Client: What chemical problem does this site pose for a nanobody?

Consultant: The target, a DUF6894 domain-containing protein from Sphingomonas, mixes arginines and acidic residues with valines and a phenylalanine. A binder must cover greasy patches without stranding the charges beside them. All structures and outcomes here come from computed interfaces, not from binding measurements.

Client: Here is the target: MPRFYLHVFNDASVLDTEGSELPDLEAAARDAVQGIRELIAEEVVAGRPISRQHRIEIQDEDGAHLRTVFFGDVLRLRD

And the starting nanobody: QVQLQESGGGLVQPGGSLRLSCAASGTDSDLNYSGWYRQAPGKERELVASIMSFDYTEYAESVEGRFTISRDNVKNTLYLQMNSLKPEDTAMYYCRDFIDDSWGQGTQVTVSS

The predicted pose of the binder on its target:
């Protein structure tokens, strides 16, 4: 299985040095969405703001960029 | 659960244009991170275009410059404007919501003289 690296770019920028073996990029993107949900939940519990432009960037083993998932795109607000 | 319904497909001559629509309904769809895929007979489904925040869009190389993805947040609708259509664009076109990992049923586009 290919290995994907899901780097978190928030105020601290947290690189994924281990990566994950996943069947394809779509599986990696689903993991990124779930990871963002968990990070958003942590910020909400702490009373901290959510930044729309924070994101996870998905890379392959060669460091090639494959996908970006923004926190603002995962967050859902209704009126 | 998100429900996606595509429309706007049809038969068109080479060089023609079509505009596909994808209406999203259900409790949680907002199409913030969404796109269009296509699948031609005997081929694998491929990403055609995607859209996300901050005017960030991505296109397959084969359609860049000819297709435009857009979104209407009031209507909760995703669009694909297809110009300069070629026989190679013949496929079933699918809308996808990447956040919910939801797919529509598809709309057929046939480009033939």
């Amino acid at each position: 299985m290919p290995r994907f690296y899901l780097h978190v770019f928030n105020d601290a920028s947290v690189l994924d040095t281990e990566g994950s073996e996943l069947p394809d990029l779509e599986a990696a993107a689903r993991d990124a969405v779930q990871g963002i949900r968990e990070l958003i939940a942590e910020e909400v519990v702490a009373g901290r703001p959510i930044s729309r432009q924070h994101r996870i960037e998905i890379q392959d083993e060669d460091g090639a960029h494959l996908r970006t998932v923004f926190f603002g795109d995962v967050l859902r607000l209704r009126d | 659960q998100v429900q996606l319904q595509e429309s706007g497909g049809g038969l068109v001559q080479p060089g023609g244009s079509l505009r596909l629509s994808c209406a999203a309904s259900g409790t949680d769809s907002d199409l913030n991170y969404s796109g269009w895929y296509r699948q031609a007979p005997g081929k694998e489904r491929e990403l055609v275009a995607s859209i996300m925040s901050f005017d960030y869009t991505e296109y397959a190389e084969s359609v860049e410059g000819r297709f435009t993805i857009s979104r209407d947040n009031v209507k909760n609708t995703l669009y694909l404007q297809m110009n300069s259509l070629k026989p190679e664009d013949t496929a079933m076109y699918y809308c996808r919501d990447f956040i919910d990992d939801s797919w529509g049923q598809g709309t057929q586009v046939t480009v033939s003289s």

Numbering runs sequentially along each chain, with no antibody scheme, and every mutation is in the nanobody. What does p.Tyr56Phe do?

Consultant: The starting design, our current lead, has no reliable modelled placement, so Tyr56 in CDR2 has no known partner. Removing its hydroxyl leaves predicted binding about the same, and the placement stays uncertain.

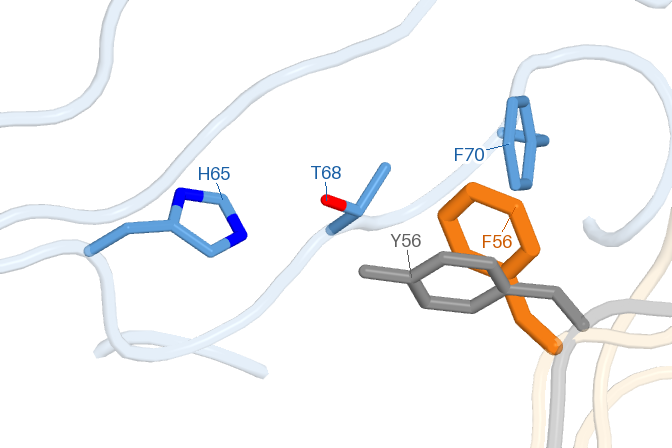
Close-up of p.Tyr56Phe with target His65, Thr68 and Phe70, showing the old side chain in gray, the new in orange and target residues in blue. Here and below, any dashes link polar atoms that lie close in one sampled model; a bond that most other predictions lack is treated as absent in the text.

Client: What about p.Asp28Asn + p.Asp30Ala + p.Asp100Asn?

Consultant: These aspartates, two in CDR1 and one in CDR3, have no assignable contacts. The variant is a poorer predicted binder, still unplaced. Shedding negative charge may be unhelpful against an arginine-rich surface.

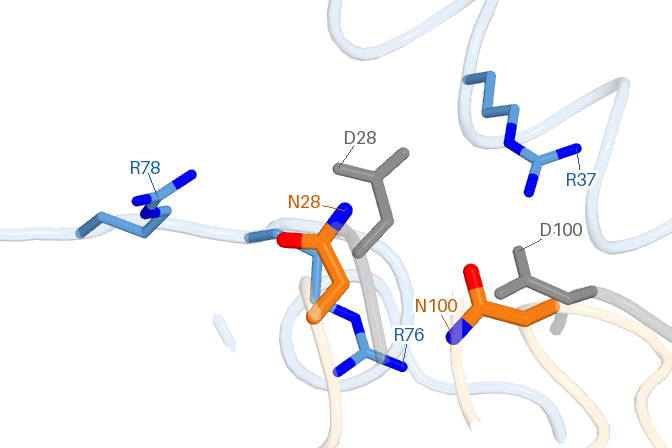
Close-up of p.Asp28Asn + p.Asp100Asn with target Arg37, Arg76 and Arg78.

Client: And p.Phe54Asn + p.Arg96Ser + p.Ile99Val?

Consultant: Phe54 lies in CDR2 and the others in CDR3, their partners unknown. This too is a poorer predicted binder. All three side chains shrink, but without a dependable structure I cannot single one out.

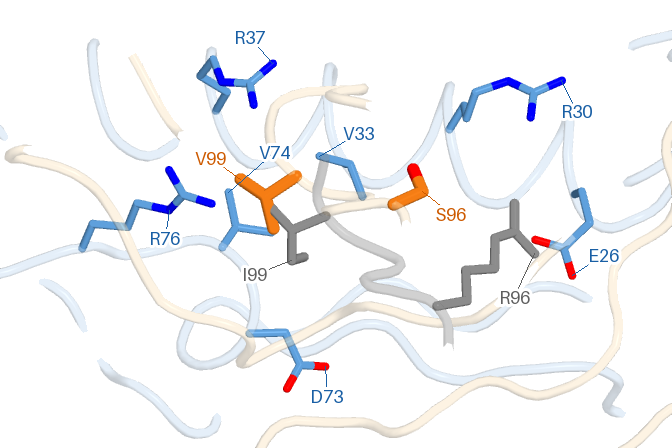
Close-up of p.Arg96Ser + p.Ile99Val with target Glu26, Arg30, Val33, Arg37, Asp73, Val74 and Arg76.

Client: How does p.Asp100Leu fare?

Consultant: Asp100 has no established contact. Trading its charge for a hydrophobic branch makes little predicted difference, and the complex remains undefined.

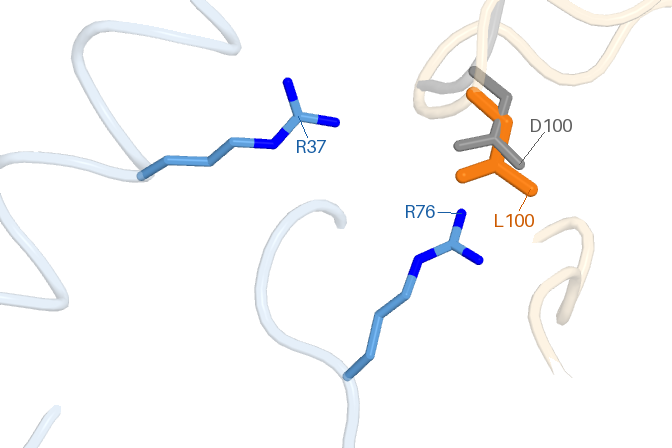
Close-up of p.Asp100Leu with target Arg37 and Arg76.

Client: What happens with p.Phe98Val?

Consultant: This replaces a CDR3 ring of unknown role with a small branched group. The result is a comparable predicted binder, again without a trustworthy placement.

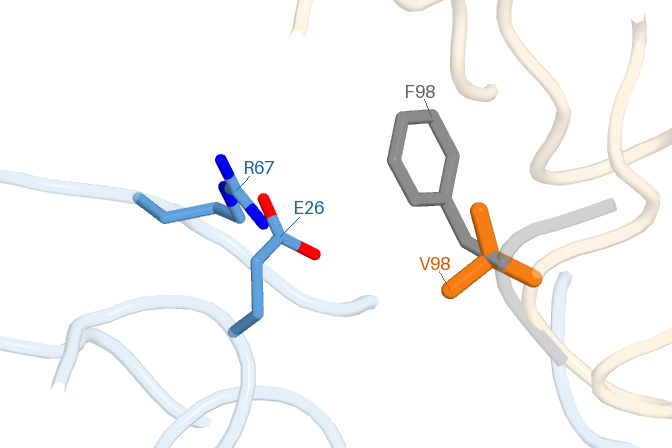
Close-up of p.Phe98Val with target Glu26 and Arg67.

Client: And p.Thr27Glu?

Consultant: Thr27 in CDR1 has no identifiable partner either. Predicted binding is essentially unchanged, and the added charge does not settle the nanobody anywhere.

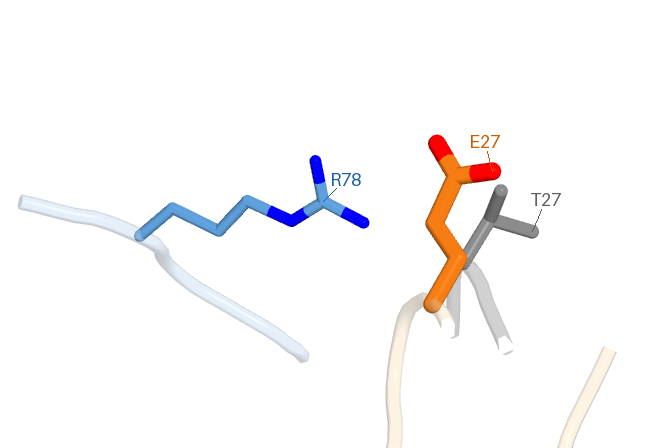
Close-up of p.Thr27Glu with target Arg78.

Client: What of p.Asp30Trp + p.Phe54Tyr + p.Asp100Gln?

Consultant: This step alters all three loops, at positions whose contacts are unresolved. It gives neither a better nor a poorer predicted binder, with no credible structure to interpret. The starting design remains the current lead.

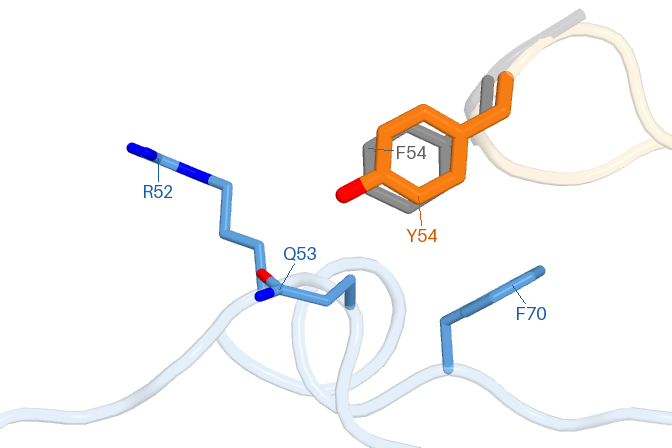
Close-up of p.Phe54Tyr with target Arg52, Gln53 and Phe70.

Client: How about p.Asp28Phe + p.Met52Gly + p.Tyr56Phe?

Consultant: Asp28 in CDR1 and Met52 and Tyr56 in CDR2 have no defined partners. The combination is a better predicted binder and becomes the current lead, with a well-defined placement. Phe28 rests against target Arg76 and Arg78, Gly52 grazes target Asp73, and Phe56 lies on target Thr68 and Phe70. Glycine might let CDR2 approach more closely, but no single mutation can take the credit, and p.Tyr56Phe alone changed little.

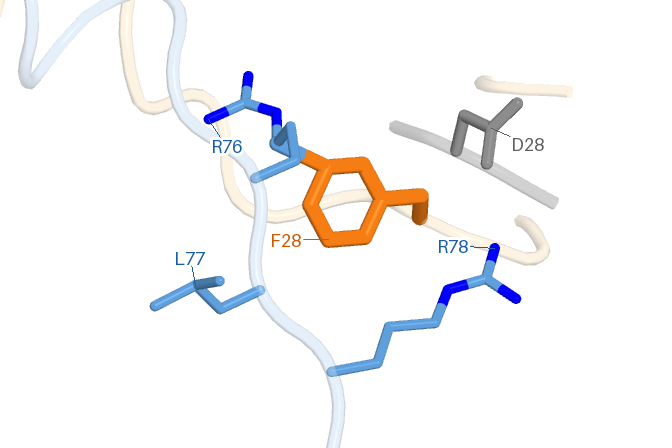
Close-up of p.Asp28Phe with target Arg76, Leu77 and Arg78.

Client: What does p.Phe54Leu do?

Consultant: Phe54 sits against target Arg52, Gln53 and Phe70. Leucine makes a poorer predicted binder, and the placement becomes uncertain. A flat ring probably suits the neighboring arginine and aromatic ring better than a branched chain does.

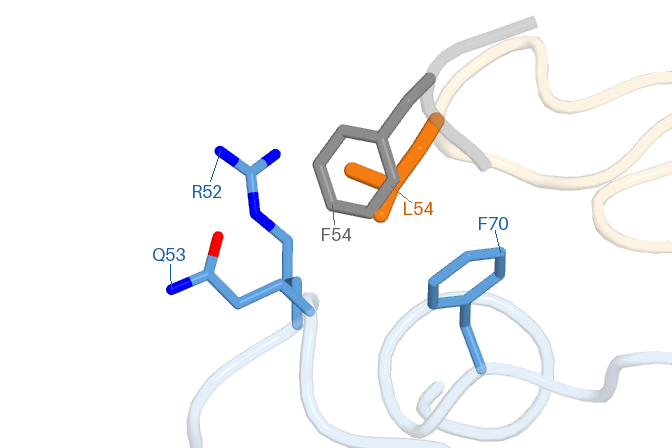
Close-up of p.Phe54Leu with target Arg52, Gln53 and Phe70.

Client: And p.Ser53Arg?

Consultant: Ser53 in CDR2 touches target Phe70 and hydrogen-bonds to the backbone of target Gly72 and Asp73, with further bonds to Asp73, including through its own backbone. The variant is a far poorer predicted binder and loses its defined placement. Arginine could pair with aspartate in principle, but likely cannot fit this close-set network.

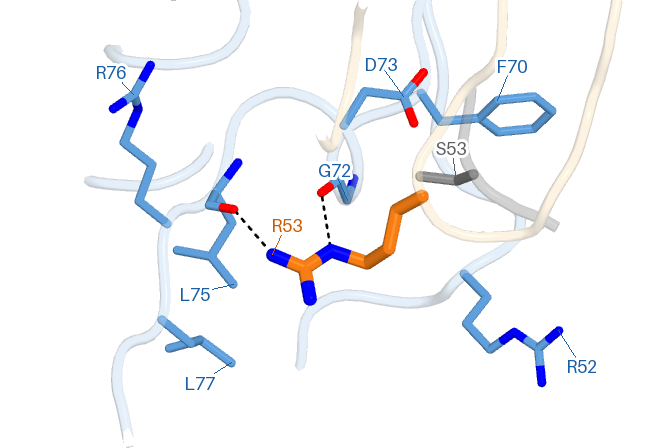
Close-up of p.Ser53Arg with target Arg52, Phe70, Gly72, Asp73, Leu75, Arg76 and Leu77.

Client: What comes of p.Asp97Gln?

Consultant: Asp97 in CDR3 only brushes target Arg76. Glutamine gives a far better predicted binder, which becomes the current lead. Its own contact with Arg76 is just as faint, but binder Asp100 gains a salt bridge to that arginine and binder Ser53 settles against target Gly72. Binder Asn32 loses a hydrogen bond to the target's Asp73 backbone. The benefit seems indirect, perhaps because removing a nearby negative charge lets CDR3 position Asp100 better.

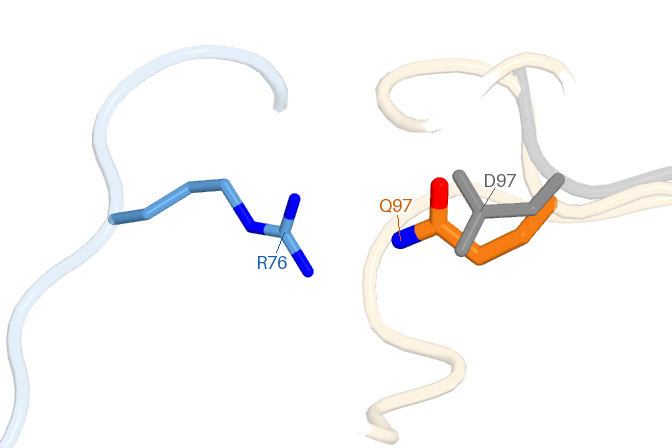
Close-up of p.Asp97Gln with target Arg76.

Client: How does p.Ile99Tyr fare?

Consultant: Ile99 nestles against target Val33, Val74 and Arg76. With tyrosine, the design is a much poorer predicted binder whose position is unresolved. The valine patch probably suits a compact aliphatic group better than a long ring with a polar tip.

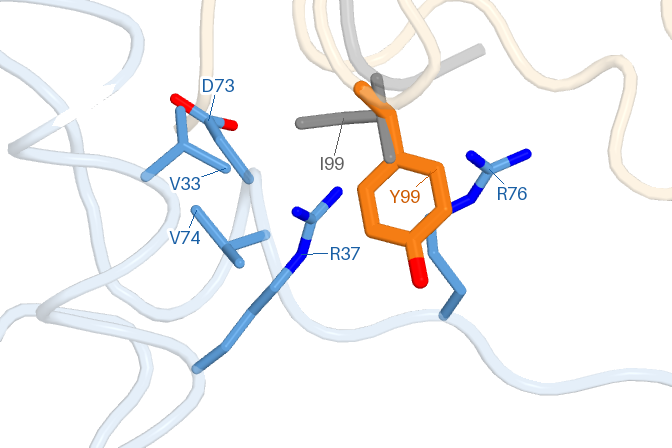
Close-up of p.Ile99Tyr with target Val33, Arg37, Asp73, Val74 and Arg76.

Client: What about p.Phe28Leu + p.Ser53Tyr + p.Phe56Leu?

Consultant: Phe28 touches target Arg78 and bonds through its backbone to target Arg76. Ser53 holds its network at target Gly72 and Asp73, and Phe56 covers target Thr68 and Phe70. The result is a far poorer predicted binder with no dependable placement. Crowding at position 53 is plausible, though this step cannot separate it from the loss of the phenylalanines.

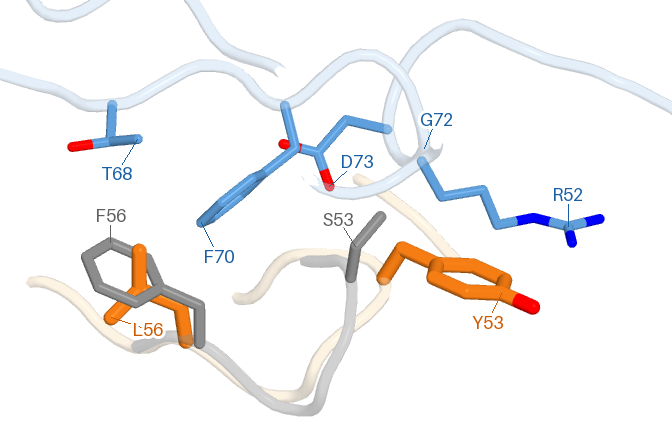
Close-up of p.Ser53Tyr + p.Phe56Leu with target Arg52, Thr68, Phe70, Gly72 and Asp73.

Client: And p.Ser53Asn?

Consultant: The serine lies against target Phe70 and Gly72 while bonding to Gly72 and Asp73. Asparagine also yields a far poorer predicted binder that cannot be placed reliably. Since even this modest polar replacement fares badly, the site probably needs serine's small size and hydroxyl geometry.

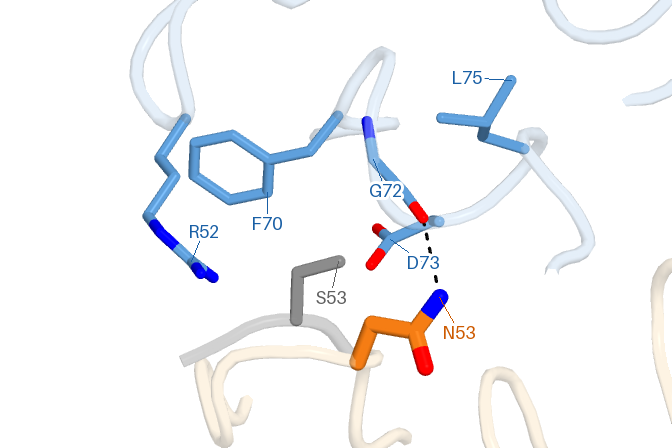
Close-up of p.Ser53Asn with target Arg52, Phe70, Gly72, Asp73 and Leu75.

Client: What happens with p.Tyr33Ser?

Consultant: Tyr33 in CDR1 leans on target Val69 and Asp73. The serine version is a much poorer predicted binder, with no settled complex. It keeps a hydroxyl but is presumably too short to cover the surface the ring does.

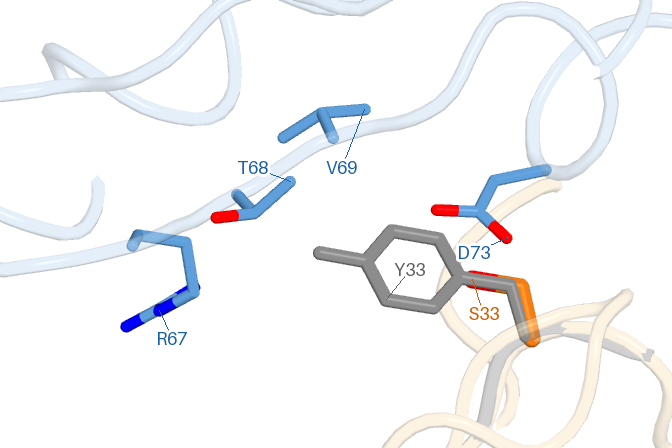
Close-up of p.Tyr33Ser, laid onto the earlier design's pose, with target Arg67, Thr68, Val69 and Asp73.

Client: And p.Phe56Leu by itself?

Consultant: Phe56 lies over target Thr68 and Phe70. This is a far poorer predicted binder. Leucine reaches the same residues, yet binder Ser53 loses both its packing and its backbone-directed hydrogen bond at target Gly72. The ring may therefore brace CDR2, holding the serine in register.

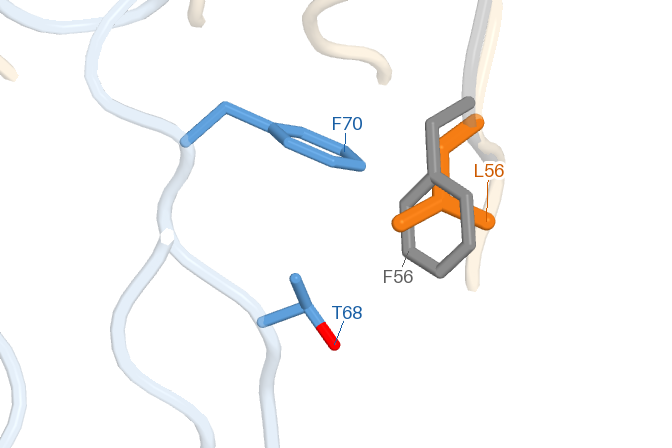
Close-up of p.Phe56Leu with target Thr68 and Phe70.

Client: What does p.Phe28Asp do?

Consultant: Phe28 meets target Arg78 and makes a backbone hydrogen bond to target Arg76. Restoring aspartate gives a roughly equivalent predicted binder, so the current lead stands. That backbone bond disappears, but Asp28 still touches Arg78 and adds a salt bridge to it. The arginine seems to accept either a ring or an acid, suggesting that Phe28 is not essential to the earlier gain.

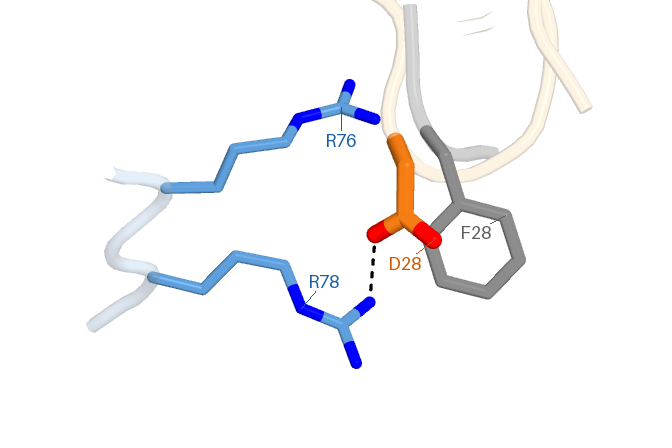
Close-up of p.Phe28Asp with target Arg76 and Arg78.

Client: How about p.Phe28Asp + p.Phe54Tyr + p.Phe56Tyr?

Consultant: Phe28 adjoins target Arg76 and Arg78, while Phe54 and Phe56 flank target Phe70. Together the mutations make a far poorer predicted binder. Asp28 keeps the backbone bond to Arg76 and forms a salt bridge with Arg78. Tyr56 retains its packing and adds a hydrogen bond to target Thr68. Tyr54 still touches target Arg52 and Gln53 but loses Phe70. Because p.Phe28Asp alone is neutral, one or both new hydroxyls probably disturb the fit around Phe70.

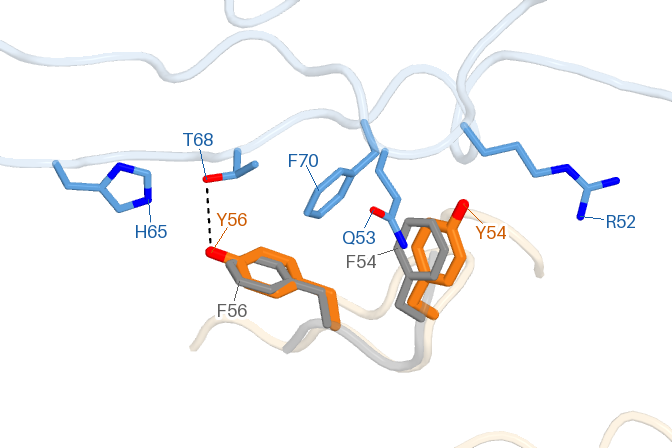
Close-up of p.Phe54Tyr + p.Phe56Tyr with target Arg52, Gln53, His65, Thr68 and Phe70.

Client: And p.Phe98Met?

Consultant: Phe98 has no persistent contact with the target. Methionine produces a better predicted binder and is carried into the current lead. It only skims target Arg67, so the contacts do not explain the gain.

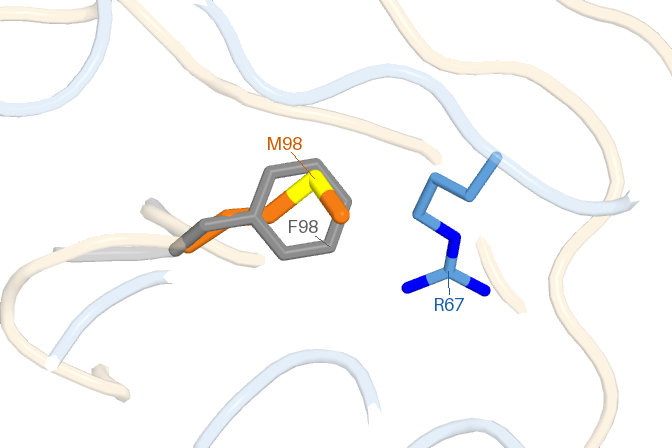
Close-up of p.Phe98Met with target Arg67.

Client: Which design is best overall?

Consultant: That one, carrying p.Asp28Phe + p.Met52Gly + p.Tyr56Phe + p.Asp97Gln + p.Phe98Met. It is a far better predicted binder than the start, with a well-defined modelled interface.

Its sequence is: QVQLQESGGGLVQPGGSLRLSCAASGTFSDLNYSGWYRQAPGKERELVASIGSFDFTEYAESVEGRFTISRDNVKNTLYLQMNSLKPEDTAMYYCRQMIDDSWGQGTQVTVSS

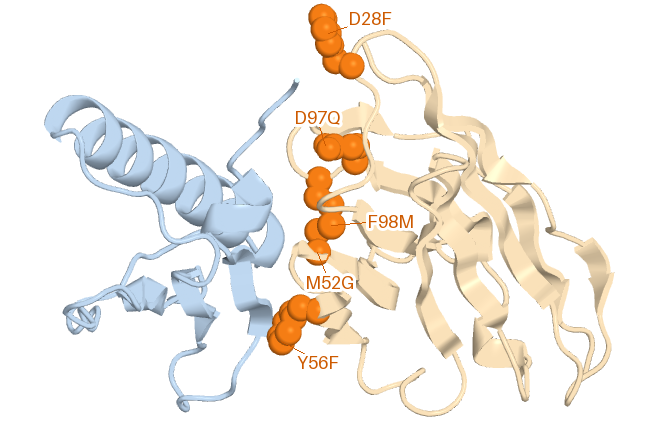
The whole final complex, with the target in pale blue, the binder in pale orange and side chains that differ from the start as orange spheres.

Client: So what does this target want from a binder?

Consultant: The predictions favor a close fit along the target's stretch from Thr68 to Val74. On the binder, that means a small serine at 53 bonding to target Gly72 and Asp73, phenylalanines at 54 and 56 around target Phe70, a tyrosine at 33 over target Val69 and Asp73, and a compact isoleucine at 99 against target Val33, Asp73 and Val74.

Polar contacts surround that core, though their individual worth in this complex is untested. Binder Asp30 and Asp100 form salt bridges with target Arg76. Binder Arg96 pairs with target Glu26 despite lying near target Arg30 and Arg67, and framework Tyr37 also hydrogen-bonds to that glutamate. Binder Glu58 bonds to target His65 and the Thr68 backbone, and binder Asn32 to the target's Gly72 backbone.

The predictions also prefer glutamine to aspartate at binder position 97 and methionine to phenylalanine at 98, while 28 accepts phenylalanine or aspartate. Gly52 is retained without a separate test. They disfavor enlarging Ser53, shrinking Tyr33, putting tyrosine at 99, and replacing either CDR2 phenylalanine with leucine or, probably, both with tyrosine.